Interviewer: How does a nanobody grip a largely helical surface where greasy side chains lie among acidic ones? It has to cover the first kind without cutting the second off from water or polar partners. Our target is a CGCGG family rSAM-modified RiPP protein from Bacillales.

The target sequence is: MEKNWSVSLEEDNYINNIELLVNDALTAVSQTAKGFYVNIVTPAKLGNPDDYLTDVLQLHFGNKVDAQFIDQCGCGGYVLRVWKSK

The starting nanobody is: QWQLVESGGGLVQAGGSLRLSCTASGRSISTYSSGWYRQTAGNEREWVAYILFRGAVYYADSVKGRFTISRDNAKNTVYLQMNSLKPEDTAVYYCAASRKSRVRGPSRRADVSWGQGTPVTVSS

Computed backbone of the complex, before any changes:
Amino acid sequence: MEKNWSVSLEEDNYINNIELLVNDALTAVSQTAKGFYVNIVTPAKLGNPDDYLTDVLQLHFGNKVDAQFIDQCGCGGYVLRVWKSK
Amino acid sequence: QWQLVESGGGLVQAGGSLRLSCTASGRSISTYSSGWYRQTAGNEREWVAYILFRGAVYYADSVKGRFTISRDNAKNTVYLQMNSLKPEDTAVYYCAASRKSRVRGPSRRADVSWGQGTPVTVSS
Repeated sequence: MEKNWSVSLEEDNYINNIELLVNDALTAVSQTAKGFYVNIVTPAKLGNPDDYLTDVLQLHFGNKVDAQFIDQCGCGGYVLRVWKSK
Repeated sequence: QWQLVESGGGLVQAGGSLRLSCTASGRSISTYSSGWYRQTAGNEREWVAYILFRGAVYYADSVKGRFTISRDNAKNTVYLQMNSLKPEDTAVYYCAASRKSRVRGPSRRADVSWGQGTPVTVSS
């Protein structure tokens, strides 16, 4: 994605299979071009993605990404913005 | 300054088992999230398993049900128990760790440490 974009990972199957959410989040960040970000919207029931997702992204991409929890959207989901800086 | 050292790799027949160890020195592993990766020649490293500092564990689909990640804080070691090994599991296995990155400020980049790798060969 050679643009800033968003992906919603809010479906019920993510609540029951968090590895699927992890894989789809890793894929979304991989598909994000250098200099752009992806907003990853995560299920409200899983709580703040900083508790279960951010560390995975940081381990996987290292210094190539900056991940920031930015808000809880009007839908109730949590928004993690991930910049692809390298 | 701390280091991660992998051990336990080697040659094993298909269907066999190995246990990989990742021992940390210089700092306690209990405050870090850790993971195992593997890499074959000409390919990028792929994740295998994660264990977060709070204890949550995640597995790649290709190893789920066969591999188990665990942590022994007293020995400062993260383990990967690999059962029912297949030739497709042949790779160099790396452990990685990063501290929880709740740093105040605009950047949330982590300082990730990697081990040197331990080769695993699964023969048919």

Designer: Every structure and every effect on binding here comes from computation, with nothing measured. Each mutant is compared with the parent sequence, meaning the best design so far. Residues are numbered sequentially along each chain, without an antibody scheme.

Interviewer: What does Arg54Tyr, in the binder's CDR2, do?

Designer: It is predicted to impair binding severely. Arg54 only grazes the target's Asp51, and with tyrosine there is no reliable model of the complex. Losing a positive charge near an acidic residue may matter, though so light a contact hardly explains the size of the loss.

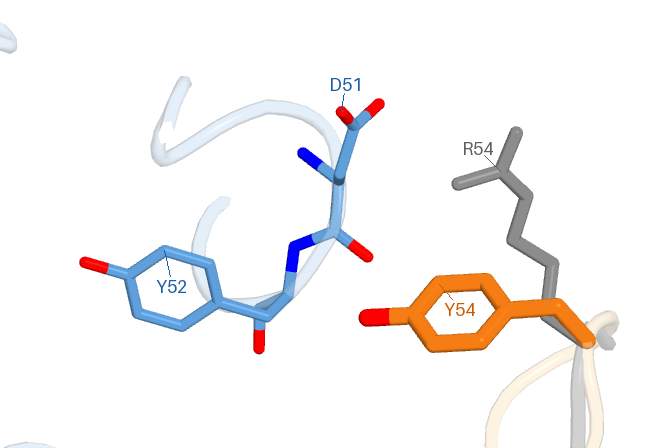
Arg54Tyr laid onto the parent's pose, with the old side chain gray, the new one orange and target Asp51 and Tyr52 blue. The close-ups each come from a single predicted structure, whose polar contacts are dashed; the text goes by what most predictions agree on, which may be fewer bonds.

Interviewer: And Val112Ile, in CDR3?

Designer: The modelled interaction gets much weaker. Val112 rests against the target's Leu59, whereas the mutant cannot be placed with confidence. Isoleucine is also hydrophobic and only one carbon larger, so I infer that there is little spare room.

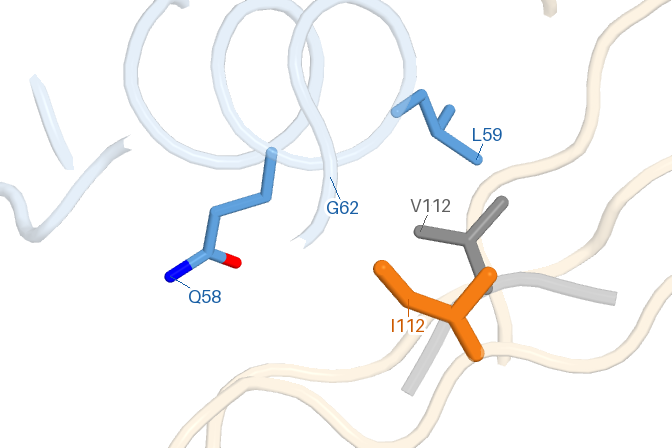
Val112Ile with target Gln58, Leu59 and Gly62.

Interviewer: How does Ser33Gly fare in CDR1?

Designer: Predicted binding is far weaker. Ser33 lies against the target's Asp55 and hydrogen-bonds to it. Glycine has no hydroxyl to offer and makes the backbone more flexible. Either could contribute, but the mutant gives no dependable pose to inspect.

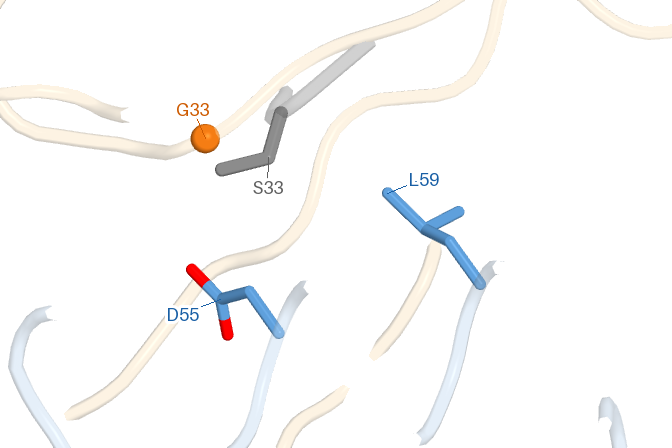
Ser33Gly with target Asp55 and Leu59.

Interviewer: What about Gly35Glu, also in CDR1?

Designer: It is expected to impair binding greatly. Gly35 just reaches the target's Leu59, and the mutant's placement is uncertain. Glutamate probably pushes both bulk and charge toward a nonpolar side chain, which cannot make up for the water a buried carboxylate loses.

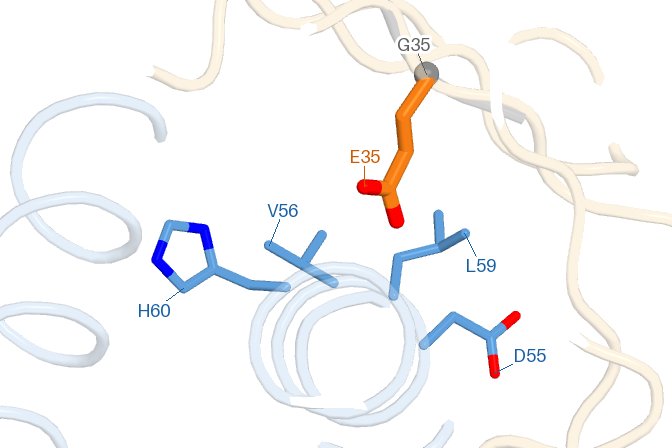
Gly35Glu laid onto the parent's pose, with target Asp55, Val56, Leu59 and His60.

Interviewer: What happens with Tyr50Ile in CDR2?

Designer: The modelled interaction becomes far weaker. Isoleucine keeps the tyrosine's contacts with target Val56 and Leu59 but cannot make its hydrogen bond to His60. Elsewhere, binder Tyr37 loses a hydrogen bond to that histidine, and binder Tyr58 loses its hold on target Val22 and the Tyr52 backbone. New contacts, from binder Tyr37 to target Leu59 and binder Arg54 to target Asp51, do not compensate. The ring may help seat its aromatic neighbours.

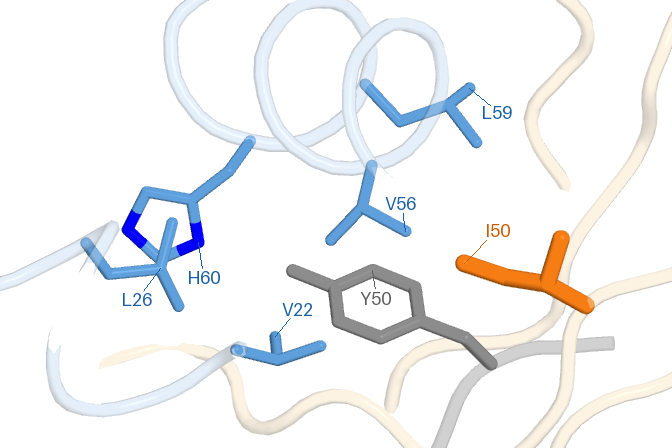
Tyr50Ile with target Val22, Leu26, Val56, Leu59 and His60.

Interviewer: And Leu52His, in the same loop?

Designer: This change is predicted to impair binding heavily. The binder's Leu52 leans on the target's Tyr52, while histidine yields no trustworthy arrangement. A flat, polar imidazole is probably a poor substitute for leucine's branched hydrocarbon against that ring.

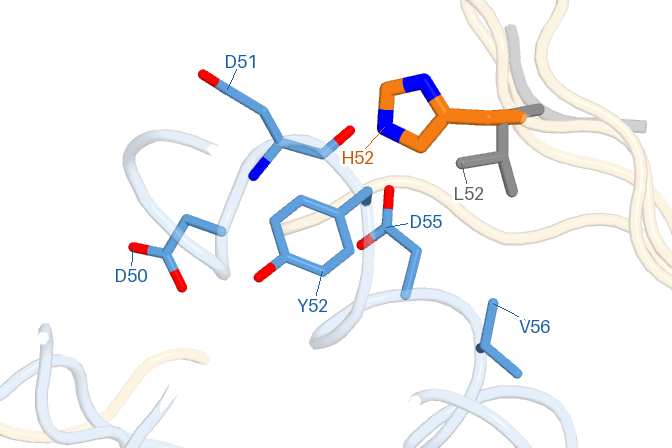
Leu52His with target Asp50, Asp51, Tyr52, Asp55 and Val56.

Interviewer: What comes of Tyr58Arg, further along CDR2?

Designer: A much weaker modelled interaction. The binder's Tyr58 covers target Ile18, Glu19, Val22 and Val56, and hydrogen-bonds to the backbone of target Tyr52. Arginine could in principle pair with that glutamate, but no convincing complex emerges. The patch is mostly nonpolar and seems to need a broad ring.

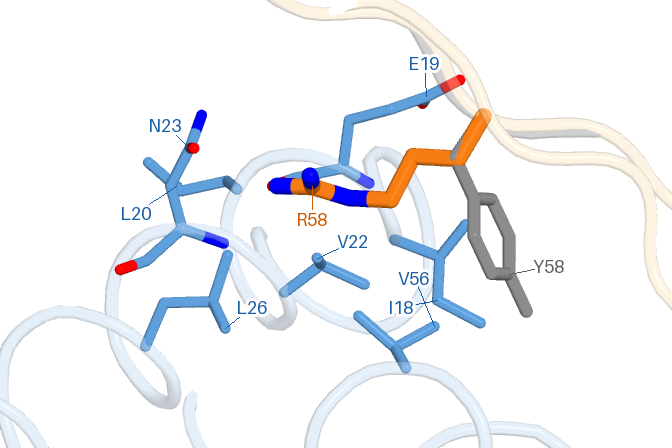
Tyr58Arg laid onto the parent's pose, with target residues including Ile18, Glu19, Val22 and Val56.

Interviewer: How does Val112Phe do in CDR3?

Designer: It is predicted to impair binding sharply. Valine's contact with target Leu59 gives way to an uncertain pose. With isoleucine also faring poorly, the likely lesson is that extra hydrophobic surface helps only where it fits.

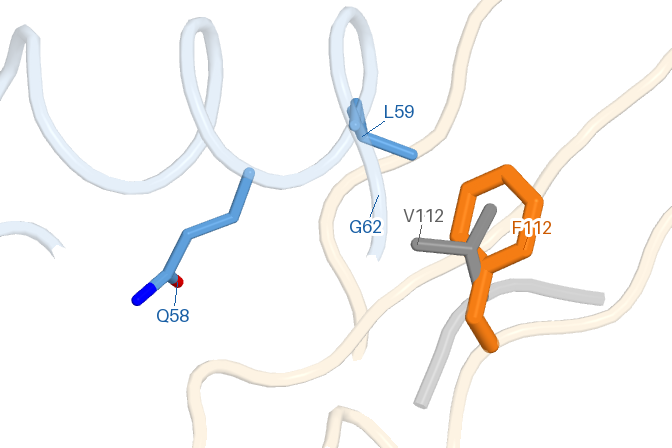
Val112Phe laid onto the parent's pose, with target Gln58, Leu59 and Gly62.

Interviewer: And Tyr58Phe in CDR2?

Designer: Here too the modelled interaction gets far weaker, and the binder has no clear placement. Phenylalanine retains the ring but lacks the hydroxyl, the presumed link to the backbone of target Tyr52. Together with the arginine result, this suggests that the position needs both the ring and a precisely placed polar tip.

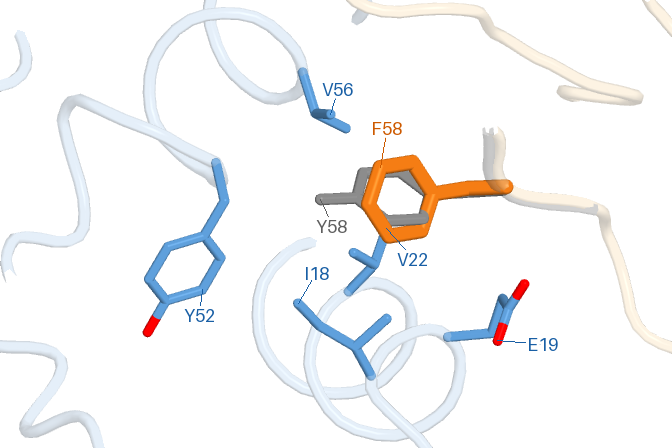
Tyr58Phe laid onto the parent's pose, with target Ile18, Glu19, Val22, Tyr52 and Val56.

Interviewer: What does Ser98Val do in CDR3?

Designer: It is predicted to improve binding, and this mutant becomes the parent sequence. Serine touches target Leu59, and valine keeps that contact while also reaching Asp55. Replacing a hydroxyl with hydrocarbon plausibly suits the leucine better. Binder Lys64 also settles against target Glu19. The gain comes despite lost hydrogen bonds from binder Tyr50 to target His60 and from binder Ser107 to target Asp66, so neither appears essential.

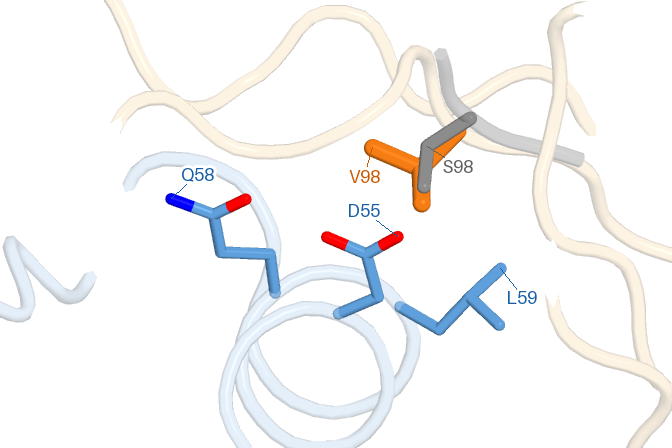
Ser98Val with target Asp55, Gln58 and Leu59.

Interviewer: With Val98 in place, what does Val112Ile do?

Designer: The modelled interaction again gets much weaker. Isoleucine meets target Gly62 where valine meets Leu59. Hydrogen bonds also disappear between binder Trp47 and target Asn23, and between the binder's Tyr59 backbone and target Glu19. The larger side chain may nudge the whole binder out of position.

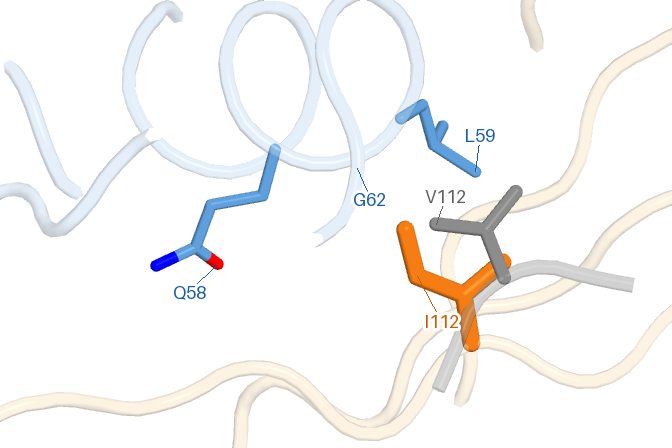
Val112Ile in the Val98 parent, with target Gln58, Leu59 and Gly62.

Interviewer: What about Gly35Asp in CDR1?

Designer: Predicted binding is severely impaired. Glycine's faint contact with target Leu59 is replaced by a complex too uncertain to read. Aspartate is shorter than glutamate, yet presumably still intrudes. Since both are acidic, these mutants cannot separate the cost of size from that of charge.

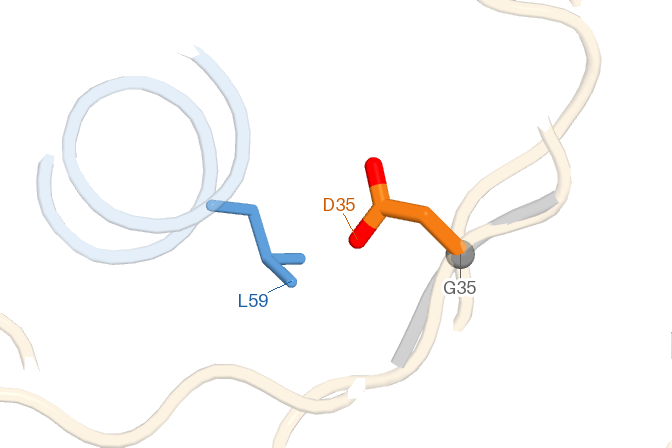
Gly35Asp laid onto the parent's pose, with target Leu59.

Interviewer: And Ser33Ile, nearby?

Designer: That makes the modelled interaction far weaker, with no settled pose. Isoleucine's side chain cannot replace serine's hydrogen bond to target Asp55. Glycine is smaller and isoleucine larger, so the missing hydroxyl is the simplest shared explanation.

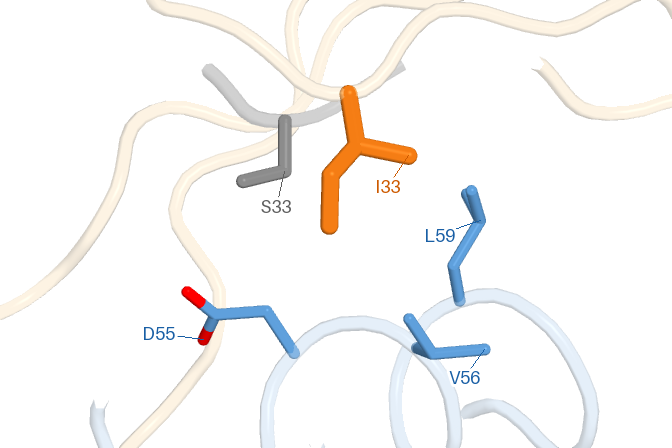
Ser33Ile with target Asp55, Val56 and Leu59.

Interviewer: How does Tyr59Asp fare in CDR2?

Designer: It is expected to impair binding greatly. The binder's Tyr59 bonds to target Glu19 through its backbone, while aspartate keeps no consistent contact. Binder Tyr37 and Trp47 lose hydrogen bonds to target His60 and Asn23, respectively, and binder Lys64 loses its packing against Glu19. Repulsion between the acids or a shifted loop could be responsible, since even a backbone contact can depend on its side chain.

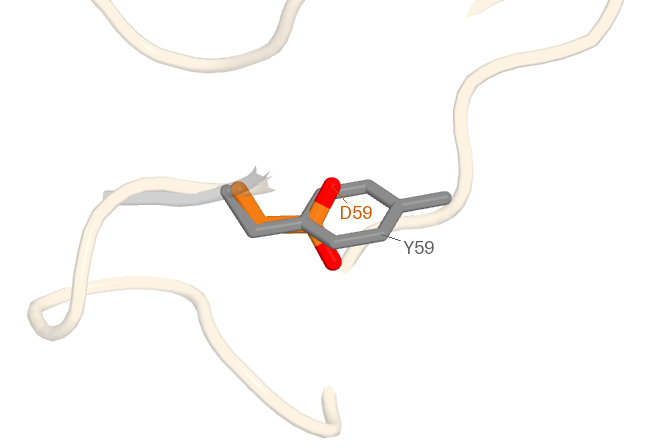
Tyr59Asp with the parent binder laid onto the new pose and no target residue close enough to draw.

Interviewer: What follows from Val57Arg in that loop?

Designer: Predicted binding is about the same, and the parent sequence stays. Both side chains merely brush target Glu19. An opposite charge in the neighbourhood apparently adds little when no salt bridge forms.

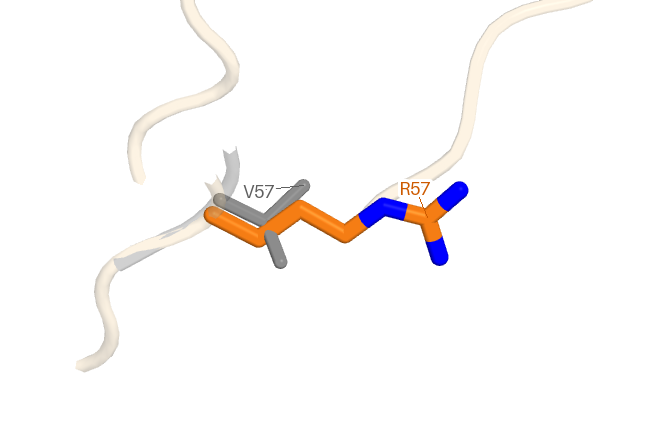
Val57Arg, with no target residue close enough to draw.

Interviewer: And Lys100Ser in CDR3?

Designer: The modelled interaction gets stronger, so this change joins Val98 in the parent sequence. Lysine scarcely engages target Asp55 despite its charge, whereas serine hydrogen-bonds to it. Binder Arg102 also gains a salt bridge to target Asp51, binder Arg104 a hydrogen bond to target Gln58, and binder Leu52 a contact with target Val56. The shorter side chain may let the loop settle closer to the helix.

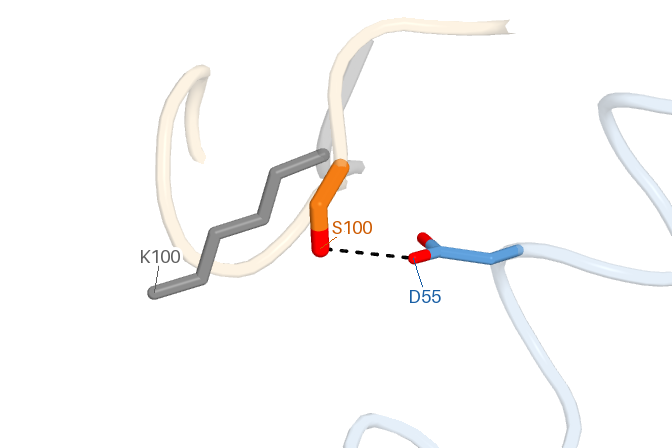
Lys100Ser with target Asp55.

Interviewer: What does Val98Leu do in the same loop?

Designer: It leaves predicted binding essentially unchanged, so valine stays. Leucine keeps the contact with target Leu59 and adds Gln58, but the backbone hydrogen bond between binder Ala110 and target Asn63 is lost. The two effects may cancel.

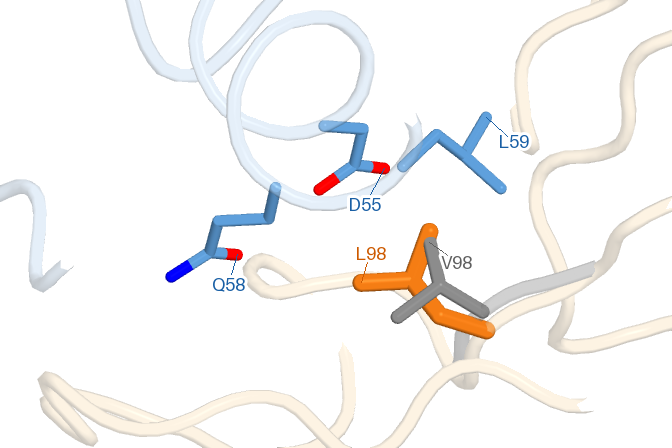
Val98Leu with target Asp55, Gln58 and Leu59.

Interviewer: How about Arg109Thr, also in CDR3?

Designer: The modelled interaction holds roughly steady, and the parent sequence is kept. Arg109 lies along target Asn63 and hydrogen-bonds to its backbone and to Ser85, but sits near the target's positive Lys86. Threonine only skims target Asn63, Val65 and Asp66. Relief from repulsion may offset the lost bonds.

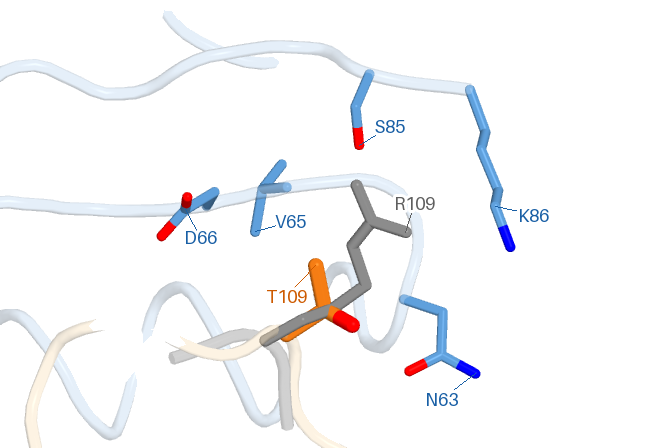
Arg109Thr with target Asn63, Val65, Asp66, Ser85 and Lys86.

Interviewer: Which design comes out best overall?

Designer: The one carrying Ser98Val and Lys100Ser. Its predicted binding is far better than the start's, and its interface is modelled with confidence.

Its sequence is: QWQLVESGGGLVQAGGSLRLSCTASGRSISTYSSGWYRQTAGNEREWVAYILFRGAVYYADSVKGRFTISRDNAKNTVYLQMNSLKPEDTAVYYCAAVRSSRVRGPSRRADVSWGQGTPVTVSS

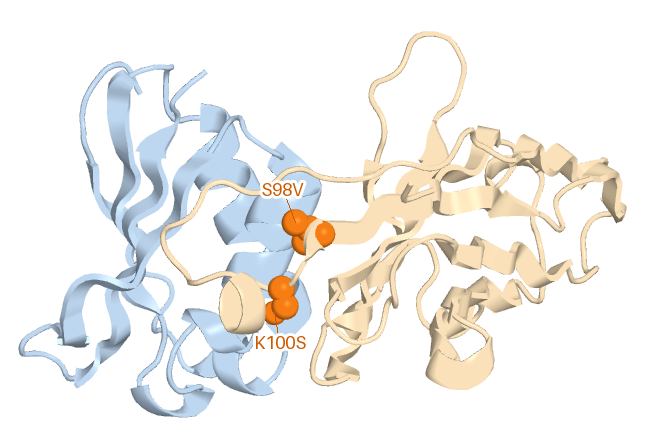
The whole final complex, with the target pale blue, the binder pale orange and the side chains from Ser98Val and Lys100Ser as orange spheres.

Interviewer: What does this target want from a binder, then?

Designer: The predictions favor closely fitted nonpolar cover for its helices. Binder Tyr58, hydroxyl included, serves the patch around target Ile18, Val22 and Val56. Binder Tyr50 supplies a ring over target Val56 and Leu59, and binder Leu52 supplies hydrocarbon against target Tyr52. Around target Leu59, the binder does best with valine at 112, valine or leucine at 98, and glycine at 35. The framework's Tyr37, Trp47 and Lys64 meet target His60, Asn23 and Glu19, though no mutant tests them directly.

For target Asp55, the predictions favor small hydrogen-bonding side chains, namely serines at binder positions 33 and 100, while binder Arg54 and Arg102 pair with target Asp51. Binder positions 57 and 109 look more tolerant. The changes to avoid are extra bulk at 112, acids at 35 or 59, and replacements that sacrifice the hydroxyl at 33 or 58, the ring at 50, the hydrocarbon at 52 or the charge at 54.